# Packing and Charge on a Helical Face of an ABM Domain-Containing Protein

The target is the ABM domain-containing protein from Actinomycetes, and the binder is a minibinder of 74 residues. The target site lies on helices and mixes two kinds of surface. Methionine, leucine and alanine side chains, with glycines between them, offer shallow greasy ground. Around them stand several acidic residues, which can pair with basic groups but penalize a side chain that buries them without compensation. A binder here has to cover the greasy patches and satisfy the acids at the same time, using side chains that fit between two closely packed helical surfaces.

Target sequence: MSTSQQIRGTARITIHEGRLEEFRRLAARCVEIVRAEEPGTLEYAFYLDADGTHWLVHERYRDSAAGLEHMDNIGALMEELSQVCTMTGEVCGTPSPELRAALEAGGVTVYEPADSAW

Starting binder sequence: MLSEEEREERRERIEYNRRRLKEQIENLEKLLERYEENGGGDDDDDQFFQLLSYFLFMIALYLRLIREDEEALQ

Predicted starting complex, target first:
């Protein structure tokens, strides 16, 4: 069970025709940045379908500050990635006002925890 | 009154935030150059405006954070 401060995210990626190799190179750079600079990123995992055209990235951050740090670190790569794939994303959790505003500015939908044991 | 430790922390944060600000401005410039070169293709417009909105937000955020620390040092 994640703590109440953790932020979960999913990015859904469709690779543009002929651009898989470049996407893989950019994705590897993202992983290296996370590994080297983001101790607050608890999960950063890439998954792909059978032909490598559609990818998922599962993300989990210790708290909103870690989520903002990740967005800040990856900014330049996001511009490069936009040239080789189309990405959409969603976040689950209760982000801080600053993280929420950054996510909304980037077009990421935020889902709040539901009271399911209601 | 700020302690000397707090003043030093704010100066370091200003320098860090100025570097990040410059990076976001560079990201925005690259985005605009690519958009102009492509002539604003229809399939790219939604992703372009998402990134535009994001970079503009980050620029504004870093400017505000820098201003807050600068005002505290006055």
């Amino acid at each position: 069970m994640s703590t109440s401060q953790q932020i979960r995210g999913t990015a859904r990626i469709t690779i543009h025709e002929g651009r898989l190799e470049e996407f893989r190179r950019l994705a590897a750079r993202c992983v290296e940045i996370v590994r080297a600079e983001e101790p607050g990123t608890l999960e950063y995992a890439f998954y792909l379908d059978a032909d490598g055209t559609h990818w998922l990235v599962h993300e989990r951050y210790r708290d909103s500050a870690a989520g903002l740090e990740h967005m800040d670190n990856i900014g330049a790569l996001m511009e490069e990635l936009s040239q080789v794939c189309t990405m959409t994303g969603e976040v689950c959790g209760t982000p801080s006002p600053e993280l929420r505003a950054a996510l909304e500015a980037g077009g990421v939908t935020v889902y709040e925890p539901a009271d399911s044991a209601w | 009154m700020l302690s000397e430790e707090e003043r030093e922390e704010r100066r370091e944060r200003i320098e860090y935030n100025r570097r990040r600000l410059k990076e976001q401005i560079e990201n925005l410039e690259k985005l605009l150059e690519r958009y102009e070169e492509n002539g604003g293709g229809d399939d790219d417009d939604d992703q372009f405006f998402q990134l535009l909105s994001y970079f503009l937000f980050m620029i504004a955020l870093y400017l505000r954070l820098i201003r807050e620390d600068e005002e505290a040092l006055q």

In the starting model, binder helix 1 supplies much of the polar contact: R20 forms a salt bridge with target D72, Q24 hydrogen bonds to D72, and R34 forms a salt bridge with target E79. Helix 2 carries most of the hydrophobic contact. Its L51, F55 and F57 pack on target M78, on G75, and on A101, A102 and A105, respectively, while R64 pairs with target E98. The effects on binding reported below come from a computed assessment of the interface, not from an experiment, and the structures are models too. Each design is compared with the parent sequence, meaning the best design so far.

## 1. L51F

The mutation L51F replaces a leucine on binder helix 2 that packs on target M78. The design is predicted to bind more tightly than the parent sequence, and it becomes the new parent. F51 still packs on M78 and now also reaches target E79 and S82. A larger aromatic side chain probably covers more of this surface. The gain comes despite lost contacts on helix 1, where K30 no longer packs on E79 and R34 no longer touches S82 or Q83.

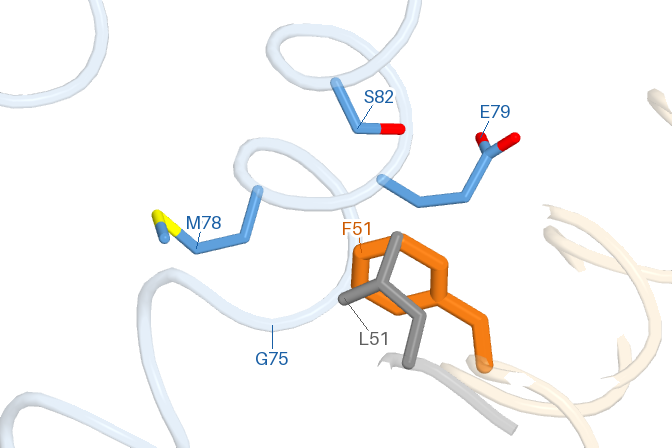
Close-up of L51F, with the old side chain in gray, the new one in orange, and target residues G75, M78, E79 and S82 in blue. Each close-up shows one of several predicted models, with close polar atoms joined by dashes; the text follows the consensus of the predictions, so the two can differ.

## 2. F55Y

F55, one turn along helix 2 from F51, packs on target G75. The mutation F55Y keeps the aromatic ring and adds a hydroxyl group. The calculation disfavors it, and the parent sequence stays unchanged. The model does not place Y55 reliably against the target, so the contacts cannot explain the loss. One plausible reading is that the added polar group is poorly accommodated where the plain ring packs.

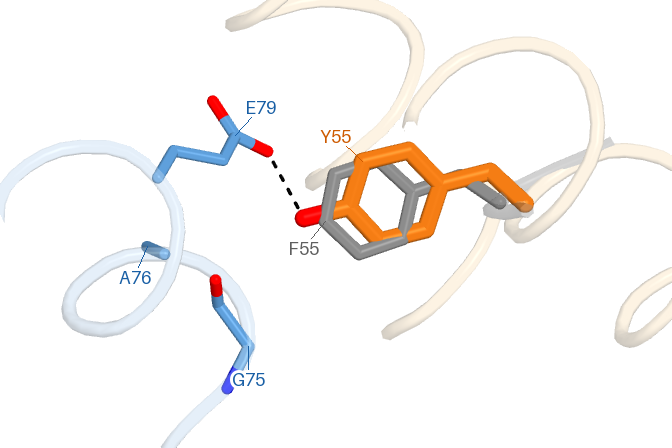
Close-up of F55Y, with target residues G75, A76 and E79.

## 3. Y16D

Y16 sits near the start of the binding stretch of helix 1, where it only grazes target A65 and E69. The mutation Y16D swaps this aromatic residue for a short acidic one. Predicted binding is essentially unchanged, and the mutation is not carried forward. D16 makes no lasting contact with the target. Elsewhere, binder R34 and N38 gain contacts with target Q83, while Y54 loses its packing on A105 and Y62 its packing on D72. Since the original tyrosine contributes so little contact, there is probably little to lose here.

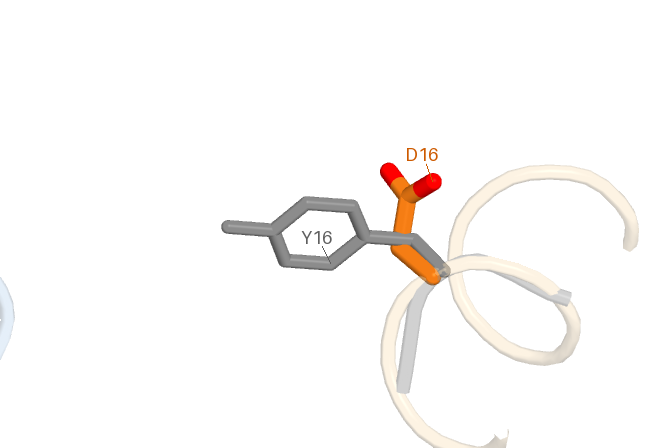
Close-up of Y16D, with the old binder laid onto the new pose and no target residue close enough to be drawn.

## 4. L31Y

L31 lies on helix 1 and packs on target E79. The mutation L31Y puts a larger aromatic side chain with a hydroxyl group in its place. The design is predicted to bind much more weakly, so the parent sequence is retained. No dependable position for Y31 emerges from the model. The size of the new side chain, its polar group, or both could be responsible, and this design alone cannot tell them apart.

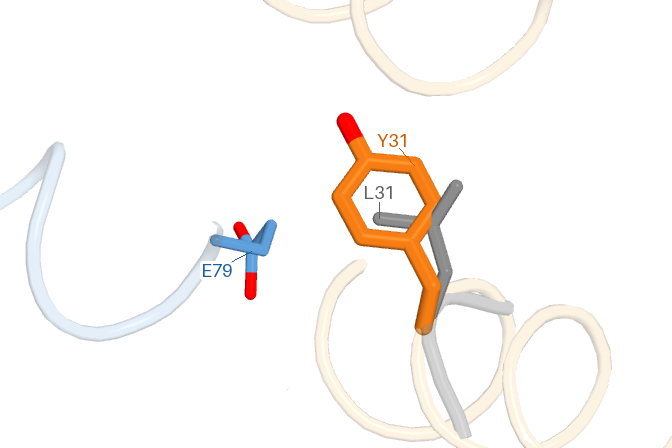
Close-up of L31Y, with the variant laid onto the earlier design's pose and target residue E79 shown.

## 5. L31F

The mutation L31F tests the same helix 1 position, again starting from a leucine that packs on target E79. Phenylalanine has the ring of tyrosine without the hydroxyl. This mutation, too, is predicted to impair binding severely, and the parent sequence stands. F31 is not confidently placed either. Because the loss is large with or without the hydroxyl, the bulk of the ring is the likelier problem, although the model shows no specific clash.

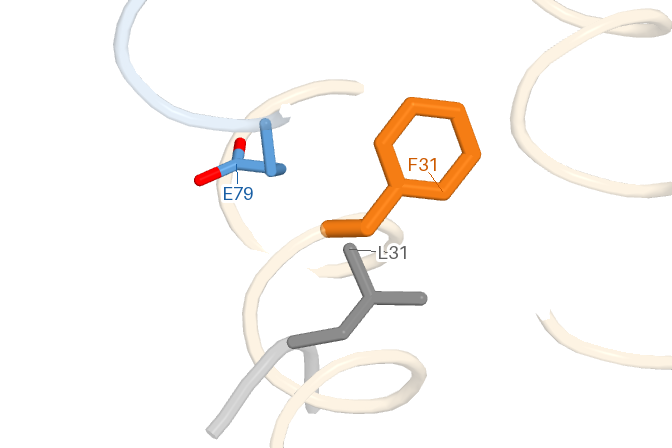
Close-up of L31F, with target residue E79.

## 6. F55Y and L61Y

This design combines two mutations on helix 2. F55Y again alters the residue that packs on target G75, and L61Y alters a leucine that makes only slight contact with target E98. Together they are predicted to bind much more weakly than the parent sequence, which is kept. Neither new tyrosine has a reliable modelled position. F55Y alone, on this same parent, gives a smaller loss, so L61Y appears to add to the damage in this pairing. The contacts do not show how.

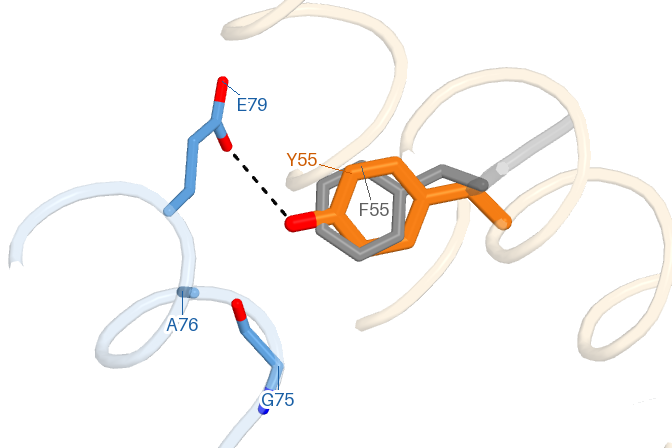
Close-up of F55Y in the double mutant, with target residues G75, A76 and E79.

## 7. F51Q

F51 packs on target M78, E79 and S82. The mutation F51Q replaces its ring with a polar, uncharged side chain. The calculation strongly disfavors the change, and F51 remains in the parent sequence. Q51 has no well-defined contacts in the model. Losing a hydrophobic aromatic surface beside M78 is a likely cause, since glutamine is a poor substitute for that packing.

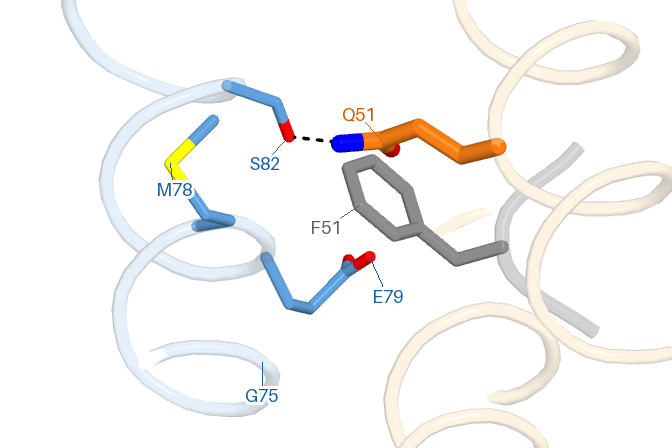
Close-up of F51Q, with target residues G75, M78, E79 and S82.

## 8. F51M

The mutation F51M addresses the same contacts with target M78, E79 and S82, but with a side chain that is hydrophobic, flexible and not aromatic. Predicted binding is weaker, though the drop is smaller than with glutamine, and the parent sequence does not change. M51 is not reliably placed. Hydrophobic character alone therefore seems insufficient here, which suggests that the ring itself matters.

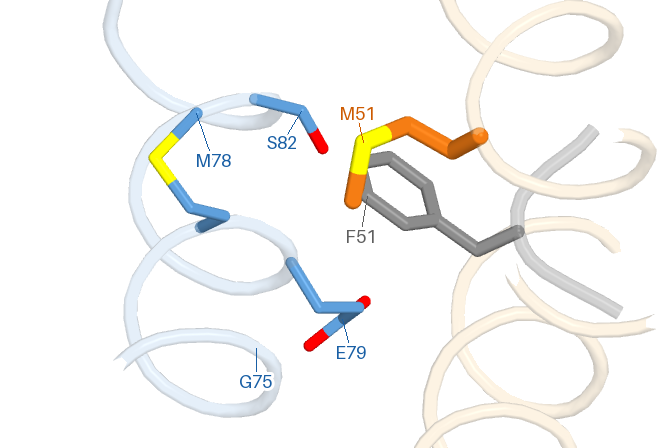
Close-up of F51M, with target residues G75, M78, E79 and S82.

## 9. Q24N and M58F

Two mutations are made together. Q24N shortens a helix 1 side chain that hydrogen bonds to target D72, and M58F changes a helix 2 methionine that packs on target A102. The pair is predicted to improve binding, and both mutations enter the parent sequence. N24 keeps the hydrogen bond to D72, while F58 now packs on target L68, M71 and D72. The broader aromatic contact may account for much of the gain, but the two mutations are not tested separately.

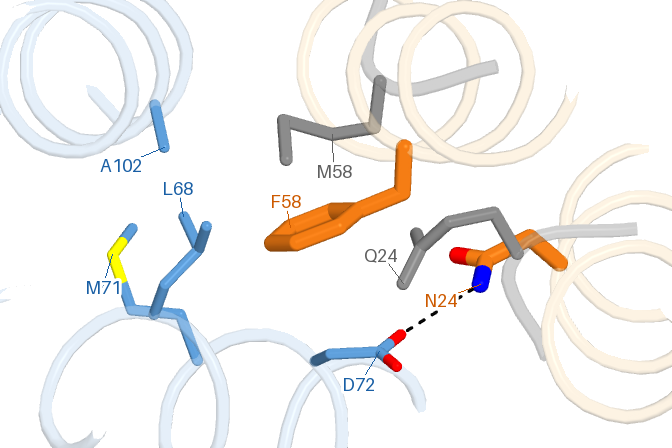
Close-up of M58F and Q24N, with target residues L68, M71, D72 and A102.

## 10. F55Y

With the neighboring surface changed, F55Y is tried again at the residue that packs on target G75. The design is once more predicted to bind more weakly, and F55 stays. This time the model does place Y55, showing a hydrogen bond to target E79. Meanwhile, the packing of binder S53 on target A105 disappears. The new polar contact evidently does not repay what the plain phenylalanine provides.

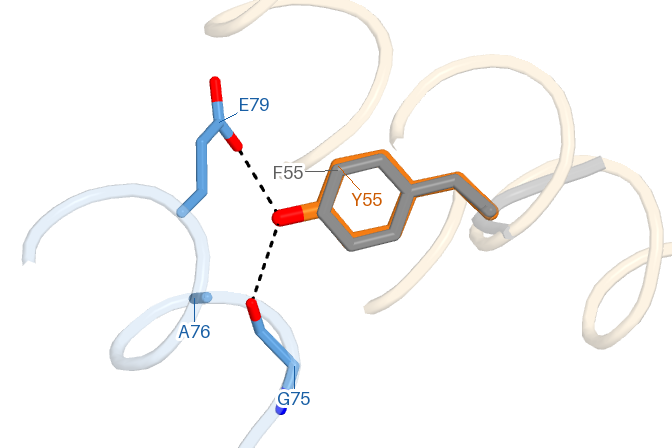
Close-up of F55Y, with target residues G75, A76 and E79.

## 11. F51Y and F58D

This design pairs F51Y, at the residue packing on target M78, E79 and S82, with F58D, at the residue packing on target L68, M71 and D72. Binding is predicted to be far weaker, and neither mutation is kept. Both new side chains lack a trustworthy pose. Replacing F58 with an acid removes a hydrophobic ring and brings negative charge toward D72, which probably hurts. How much F51Y contributes cannot be separated.

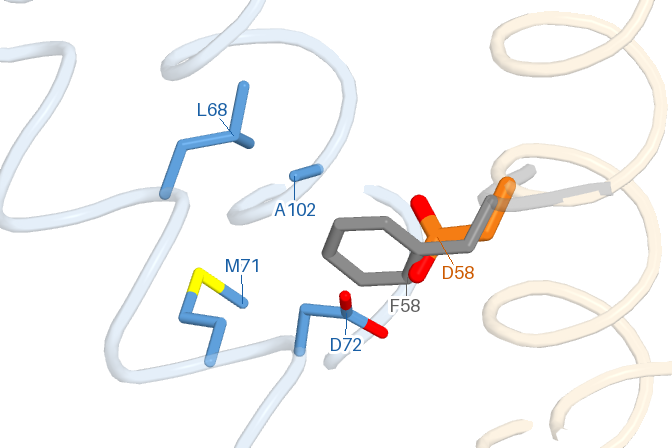
Close-up of F58D, with the variant laid onto the earlier design's pose and target residues L68, M71, D72 and A102 shown.

## 12. Y16H, Q47K and Y62N

Three mutations arrive together. Y16H changes a helix 1 residue with no lasting target contact. Q47K changes a residue at the start of helix 2 that grazes target S82. Y62N changes a tyrosine farther along helix 2 that packs on and hydrogen bonds to target D72. The combination is favored by the calculation and becomes the parent sequence. H16 lightly touches target E69, K47 hydrogen bonds to the backbone of S82, and N62 keeps the hydrogen bond to D72 without the packing. Binder F55 also extends its packing to target A76, while L31 loses E79 and S53 loses A105. No single mutation can be credited.

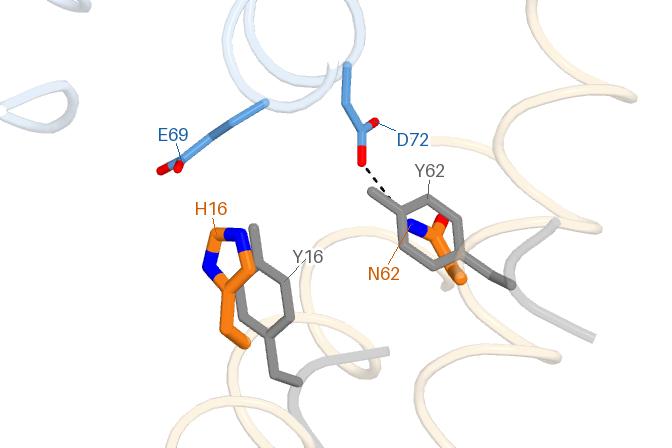
Close-up of Y62N and Y16H, with target residues E69 and D72.

## 13. F51M

F51M returns in the new parent sequence, where F51 still packs on target M78, E79 and S82. It is predicted to impair binding badly, a larger loss than before, and F51 is retained. M51 keeps its packing on E79 but loses M78 and S82, and binder F55 no longer packs on target A76. The narrower contact is consistent with a need for an aromatic side chain.

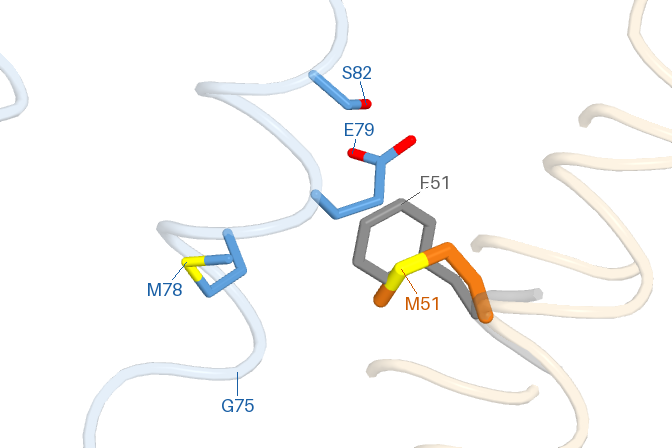
Close-up of F51M, with target residues G75, M78, E79 and S82.

## 14. N62R

N62 hydrogen bonds to target D72. The mutation N62R introduces a long, positively charged side chain close to acidic residues. The design is predicted to bind far more weakly, so asparagine remains. Yet R62 forms salt bridges with both target E69 and D72, and binder F57 gains packing on E98. The one listed loss is the packing of binder L61 on target L68, which may contribute but does not clearly explain so large a drop.

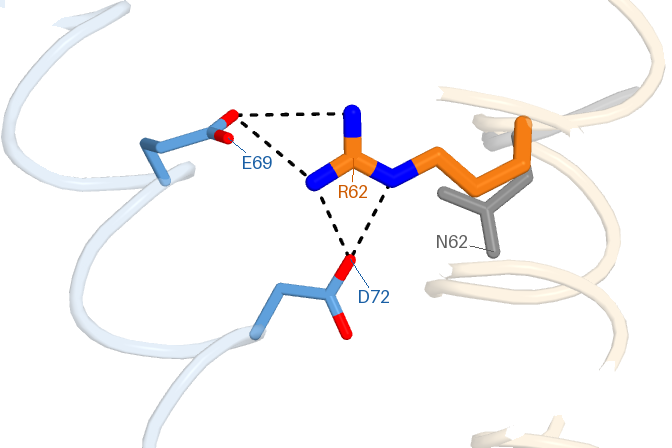
Close-up of N62R, with target residues E69 and D72.

## 15. Q50F

Q50, on helix 2, has no steady contact with the target in the parent sequence. The mutation Q50F puts an aromatic side chain there. It is predicted to strengthen binding, and it is carried forward. F50 packs on target G106, and binder F57 gains packing on E98. A hydrophobic ring probably makes better use of this glycine surface than a polar side chain does.

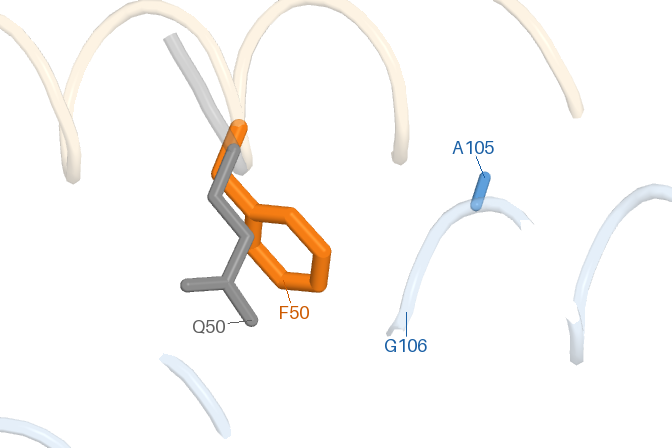
Close-up of Q50F, with target residues A105 and G106.

## 16. Y54M

Y54 packs on target M71 and G75 and hydrogen bonds to the backbone of M71. The mutation Y54M offers a hydrophobic side chain without a ring or hydroxyl. Predicted binding weakens, and the parent sequence keeps Y54. M54 still packs on G75 but loses both contacts with M71, and binder K47 no longer packs on S82. Losing the hydrogen bond along with the aromatic packing is a reasonable explanation.

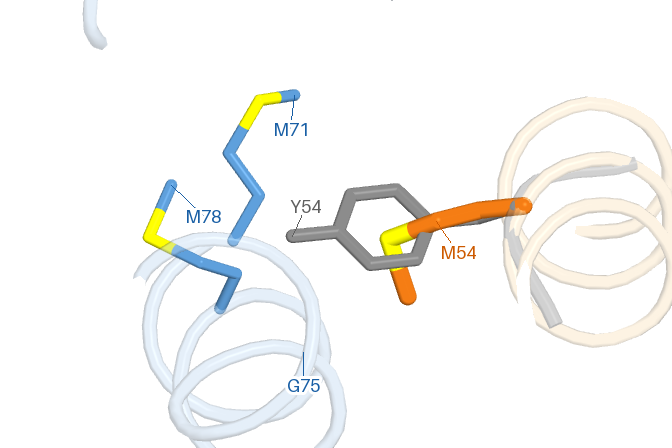
Close-up of Y54M, with target residues M71, G75 and M78.

## The best design

The best design overall is the one that adds Q50F. Relative to the starting sequence it carries Y16H, Q24N, Q47K, Q50F, L51F, M58F and Y62N, and it is predicted to bind far more tightly.

Final binder sequence: MLSEEEREERRERIEHNRRRLKENIENLEKLLERYEENGGGDDDDDKFFFFLSYFLFFIALNLRLIREDEEALQ

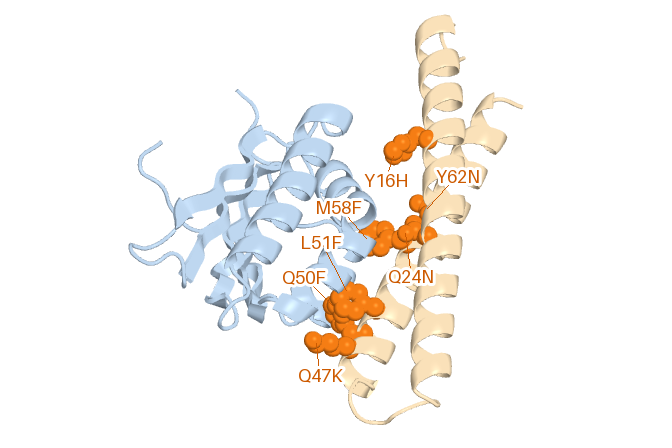
The whole final complex, with the target in pale blue, the binder in pale orange, and the side chains that differ from the start as orange spheres.

## What this target wants from a binder

The predictions favor a helix 2 that presents aromatic side chains to the target's greasy surface. Position 51 is the clearest case: phenylalanine outperforms leucine, methionine and glutamine there, covering target M78, E79 and S82. Position 55 prefers phenylalanine to tyrosine against G75 and A76, even when the tyrosine finds a hydrogen bond. Position 54 is different, since its tyrosine both packs and hydrogen bonds at M71. Phenylalanine at 50 suits G106, and at 58 it covers L68 and M71, although its benefit there was seen only alongside Q24N.

Around this core, the target's acids call for polar or basic partners. In the final model, R20, N24 and N62 engage D72, R34 pairs with E79, and R64 pairs with E98. The three arginines were never varied, so their importance is inferred from contacts alone. More positive charge is not automatically better, as arginine at 62 shows.

The predictions advise against aromatic bulk at position 31 and against trading the ring at 51 for a polar or flexible side chain. Tyrosine at 61 and an acid at 58 also look unwise, though each was tested only with another mutation. Position 16 seems more forgiving, as aspartate there leaves predicted binding about the same.